# Side-chain preferences of a minibinder against a MYND-type domain-containing protein

The starting design is a helical minibinder of 67 residues that has no reliably predicted position on its target, a MYND-type domain-containing protein from Suillineae. All structures, and all gains, losses and neutral effects, are computational estimates rather than measurements.

Target sequence, possibly a single domain of the protein: MRKSKKPQSLLRNNFNFPAFRGLPDEPENEIDLRYYDDGPFGFEPSQHWCFLGEIVDTIGLVRVLLRVKDKDGEVITIGLYTGDRGQALAPHIKIGHTVAVLYGEQHGFLDMSVGIRVEVASNIKIIPCSLEQLLKASDDVASLRKGKPRRCGSCGKDENASDNTHLRLCSRCRHTSYCGEDCQKKAWVEGHKVDCKALVGVQWFTAKNWRTFHDWFSF

Starting binder: GKAETRAQVRAIFARARAEGQTLEQVEASFNALLAEVLARVDPRDWEEYEEIFDLSLDGYKMAVRAE

In silico complex, binder last:
């Protein structure tokens, strides 16, 4: 049993990145005190949250509706109740890609099904990788070798200033290092093409301060 | 009202199954009914009627795939 983990993967944190059943219910008589503080001037937002899920189907005659599988494997509906009925999002929609929804809440649709009603276009984004790939990229960022030389992503050679060995950083994801063009090309073919997309996709999230609330995030 | 609209939607599905209609034919019947319904209801209610149509069609697609 582990009492604490090092490193901590950002996207696996179920408080800031809850599965559907971990989301607040839509507002009723009671504010969700997990994400709000009871302050001297009323309830104040104090925490960030973001739903992650993988698109398994697209539906909608009138508006964009997504069928999405969350981190726990539950399939729910995300409906785009934005002014354009989701049309700006449509070019990015692909089965197997990840959808991220900032500040989503559990919503009951008219057919008694459950999901997320998105009313603000800047609260939803599609990331062109699977949820599994995105979570792995989050793990890779969290497990960065602190205090050790960078290592080539293809051949495993460590960077060594004493023999003038320097690694070049991937210009796309800026995470993976290589001895040079030959190692980079080999890594690309062997798996980095997919990993690179996910590492780019995770950057928005790792660049944010998820511990301190100053203002609402938006994409 | 909404109950009548739900009944009309169910009638479209029942006919589609009985006749072996394609999804494109079902969608065409949906578009025709939706246009008729939206023309006679207050625009403030359009979102609710649109949701009824979208979720009903999703349910139909899921039921057909389960066959």

Each design is compared with the template, the best binder up to that point, which is initially the starting design.

## 1. Design D58R

According to the model, D58R, in the binder's third helix, likely diminishes binding. Neither version docks convincingly, so contacts cannot explain the cost of reversing this charge. The template is kept.

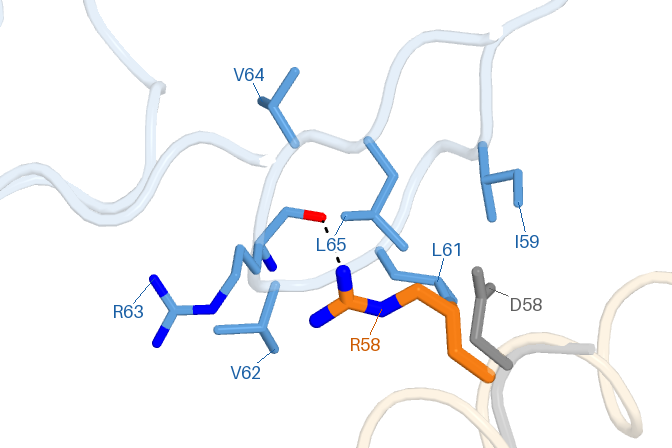
D58R near target Ile59 and Leu61 to Leu65, with the old binder laid onto the new pose, the old side chain gray, the new one orange and target residues blue. The close-ups each come from a single predicted structure, whose polar contacts are dashed; the description keeps to bonds found in a majority of the models.

## 2. Design D58P

Predicted affinity with D58P is compromised, and the edit is dropped. The binder's placement remains uncertain. Proline lacks the backbone hydrogen that a helix uses for bonding, so it may disturb the third helix.

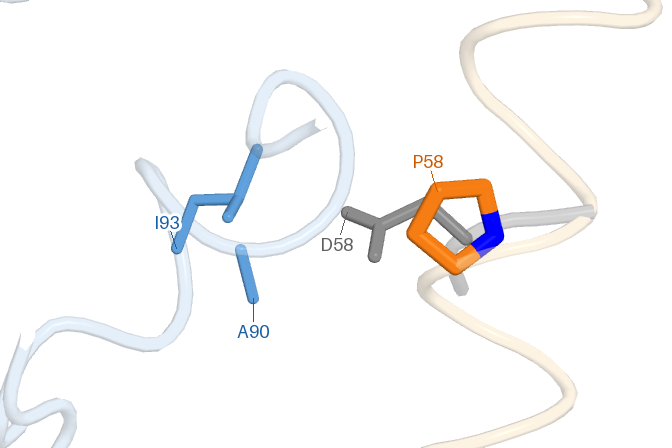
D58P near target Ala90 and Ile93, with the old binder superimposed on the new pose.

## 3. Design E51R

The calculation places E51R below the template. A long, positive side chain replaces an acid on the third helix, but without a dependable pose the loss cannot be traced to any contact.

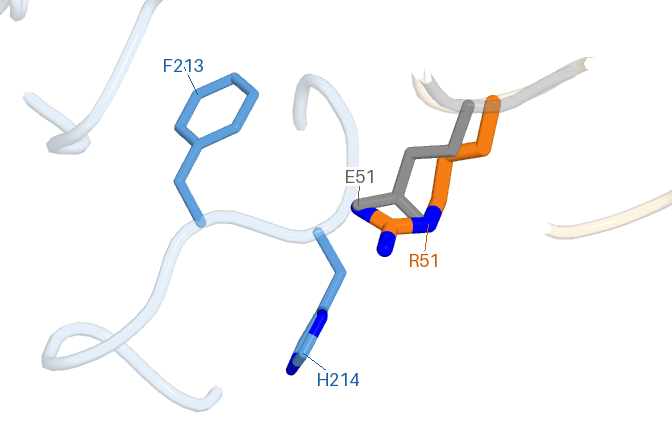
E51R near target Phe213 and His214, with the old binder overlaid on the new pose.

## 4. Design D54G

The model suggests that D54G weakens binding, so the template stands. Docking is again unresolved. Glycine removes a carboxylate and makes the third helix more flexible, and either change could contribute.

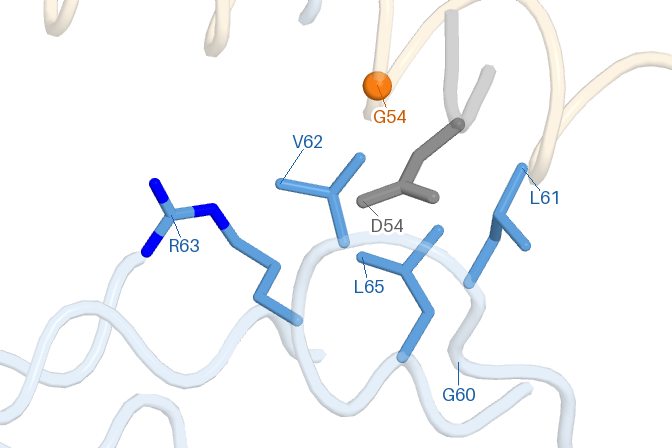
D54G with target Gly60 to Arg63 and Leu65.

## 5. Design E50M

Expected affinity falls with E50M, which is set aside. Methionine offers a flexible, nonpolar chain in place of a third-helix acid, and the binder still finds no definite site.

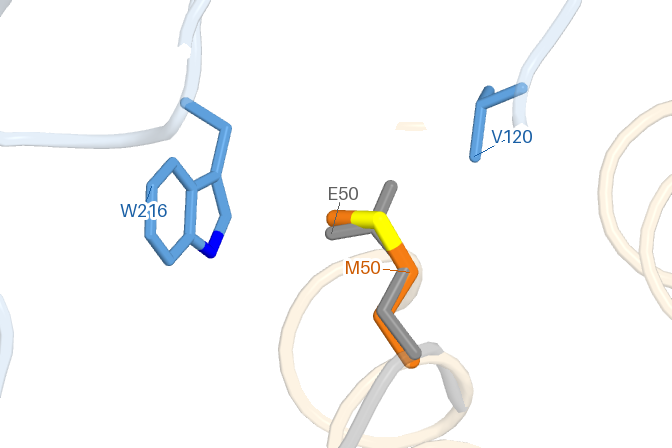
E50M near target Val120 and Trp216, with the old binder laid onto the new pose.

## 6. Design D54V

Modelled against the target, D54V ranks below the template, with no trustworthy pose. Valine and glycine both lack aspartate's charge and both suit helices poorly, so the two explanations cannot be separated here.

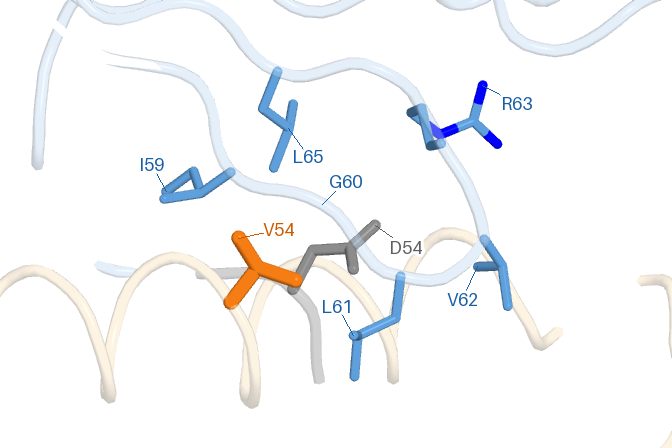
D54V with target Ile59 to Arg63 and Leu65.

## 7. Design E51F

By the model's estimate, E51F likely reduces binding and is not retained. The aromatic ring leaves the binder's position unsettled. Since arginine also fares worse here, the shared problem may be the loss of glutamate.

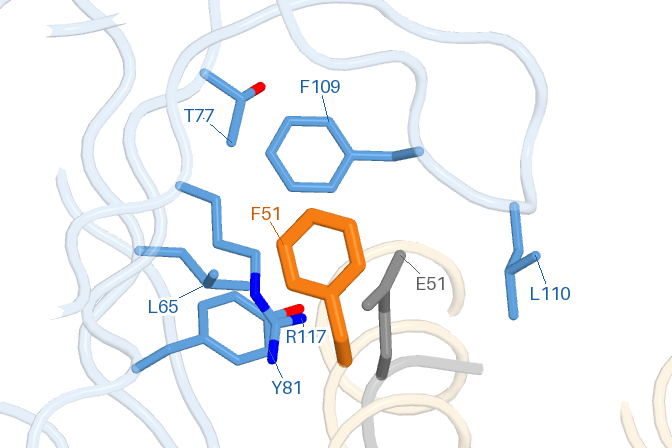
E51F with target residues including Tyr81, Phe109, Leu110 and Arg117.

## 8. Design E50Q

Computed affinity for E50Q is lower, and the template is unchanged. No reliable contacts are available. Glutamine keeps glutamate's shape but, like methionine, is neutral, which suggests that the charge of binder Glu50 matters.

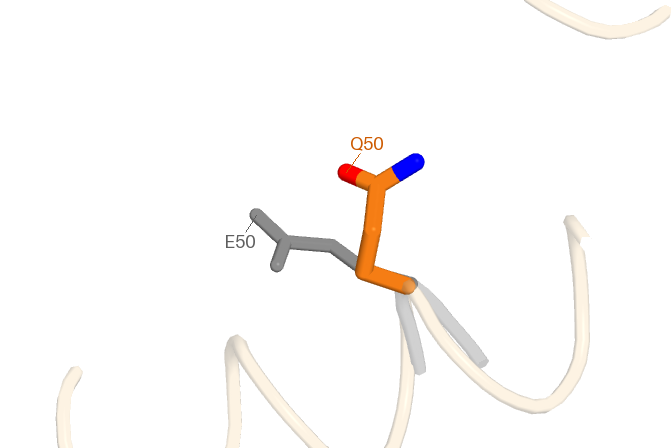
E50Q with the old binder overlaid on the new pose and no target residue near enough to draw.

## 9. Design E51Y

The prediction puts E51Y beneath the template. Adding a hydroxyl to the ring does not settle the docking. Arginine, phenylalanine and tyrosine are all larger than glutamate and lack its negative charge, so size or charge could be responsible.

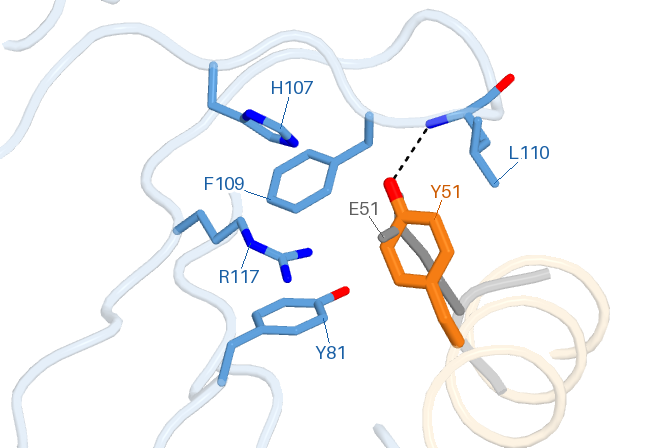
E51Y with target Tyr81, His107, Phe109, Leu110 and Arg117.

## 10. Design D58L

The model indicates that D58L greatly enhances binding, and this design becomes the template. The binder now takes up a defined pose, with its Leu58 nestled against target Thr58, Ile59, Leu65 and Arg67.

These strand residues offer a largely nonpolar surface, to which even arginine can contribute its hydrocarbon stem. Leucine plausibly covers that surface while supporting the helix. Aspartate and arginine would be costly to bury there, and proline, though nonpolar, is short and distorts helices.

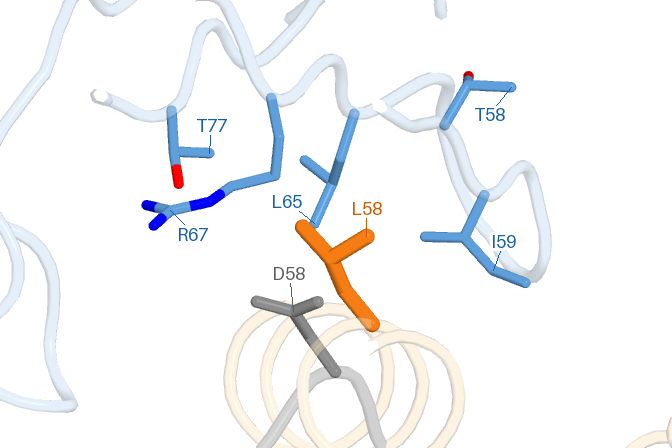
D58L with target Thr58, Ile59, Leu65, Arg67 and Thr77.

## 11. Design E27S

Predicted affinity with E27S is essentially unaltered, so the template keeps its glutamate. Binder Glu27, on the second helix, only grazes target Ile59 and Leu61, and the shorter serine just brushes Leu61. Such marginal contact probably leaves little to lose.

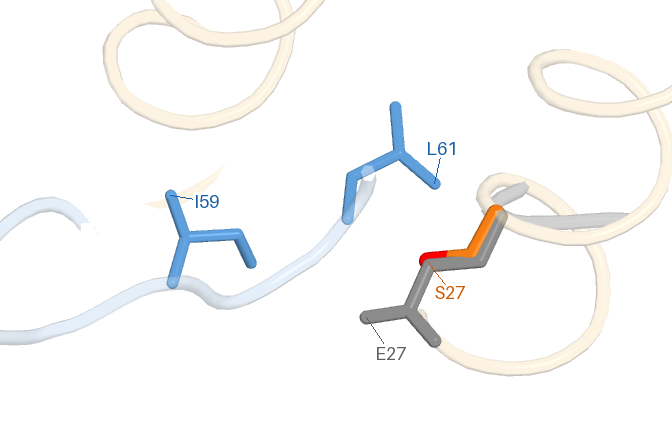
E27S with target Ile59 and Leu61.

## 12. Design D54R

The calculation places D54R far below the template, and the edit is discarded. In the template, binder Asp54 hydrogen-bonds to the backbone of target Val62 and Arg63, forms a salt bridge with that arginine, and rests against target Val62 and Leu65. With Arg54, the binder loses its defined pose.

A short carboxylate appears well matched to this target loop, whereas arginine would bring bulk and a repelling charge. Glycine and valine cannot make these polar bonds either, consistent with their earlier losses.

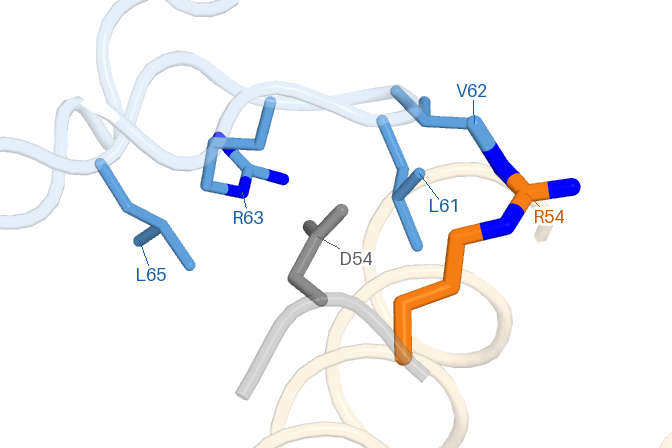
D54R with target Leu61, Val62, Arg63 and Leu65.

## 13. Design R65H

According to the model, R65H likely has little effect on binding, and the template stays. Binder Arg65, near the end of the third helix, forms a salt bridge with target Asp57 and a hydrogen bond to the backbone of target Val56. Histidine gives up both and only skims Asp57, suggesting that these bonds bring little net benefit.

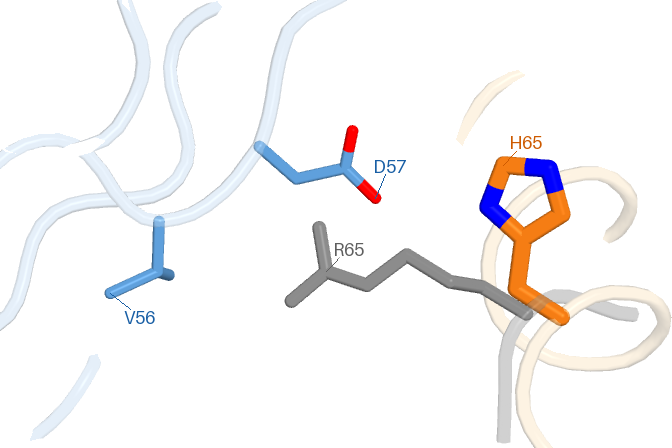
R65H with target Val56 and Asp57.

## 14. Design R65D

Computed affinity improves with R65D, which joins D58L in the template. The arginine's bonds to target Val56 and Asp57 disappear, and binder Asp65 lies close to the like-charged target Asp57. Binder Lys61 also loses its packing against that aspartate and its hydrogen bond to the backbone of target Thr58. These changes look unfavorable, so the contacts do not explain the gain.

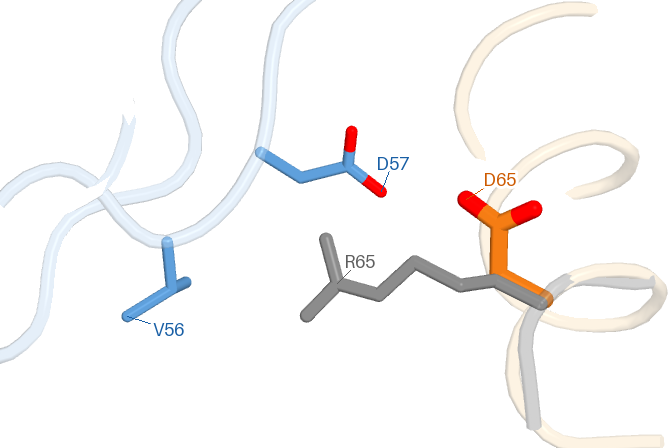
R65D with target Val56 and Asp57.

## 15. Design F30L

Modelling places F30L far above the template, and the edit is carried forward. At this second-helix position, phenylalanine and leucine both lie against target Leu61. The difference appears around them: binder Glu27, Asn31 and Phe53 now also press against target Leu61, while binder Leu55 loses its packing with target Leu65. The smaller side chain may let the second and third helices close more snugly around the target's loop.

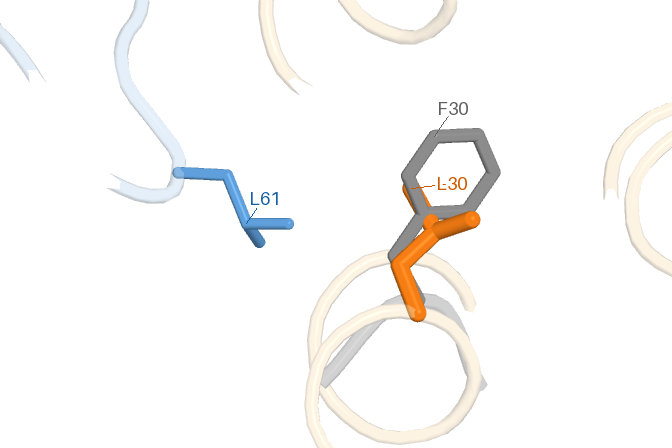
F30L with target Leu61.

## The resulting interface

The best design overall carries F30L, D58L and R65D. It ranks far above the starting design, and its interface is predicted with confidence.

Final binder: GKAETRAQVRAIFARARAEGQTLEQVEASLNALLAEVLARVDPRDWEEYEEIFDLSLLGYKMAVDAE

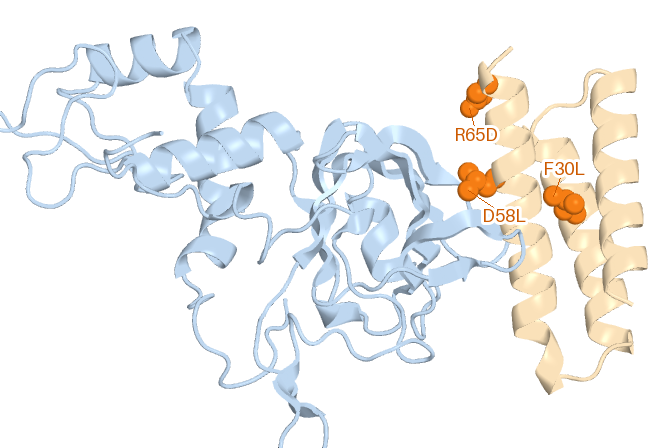
The whole final complex, with the target pale blue, the binder pale orange and the side chains that differ from the start as orange spheres.

The predictions favor a nonpolar core with leucine at binder positions 58 and 30, the sources of the large gains. Binder Leu58 covers target Ile59, Leu65 and Arg67, while binder Leu30 joins Glu27, Asn31, Phe53 and Leu57 around target Leu61. Binder Leu23 also meets target Ile59, and binder Leu55 meets target Phe109 and Asp111, although neither position is tested by an edit.

Beside this core, the predictions favor acids on the third helix. Binder Asp54 hydrogen-bonds to the backbone of target Leu61, Val62 and Arg63. Binder Glu50 forms salt bridges with target Arg63 and Arg85, and binder Glu51 hydrogen-bonds to target Tyr81 and the backbone of target Leu110. At the margins, binder position 65 favors aspartate for unclear reasons, and position 27 tolerates serine, at least in a binder that still has Phe30.

The modelled preference is therefore to avoid a charge or proline at binder position 58, to choose leucine over phenylalanine at 30, and to keep the carboxylates at 50, 51 and 54.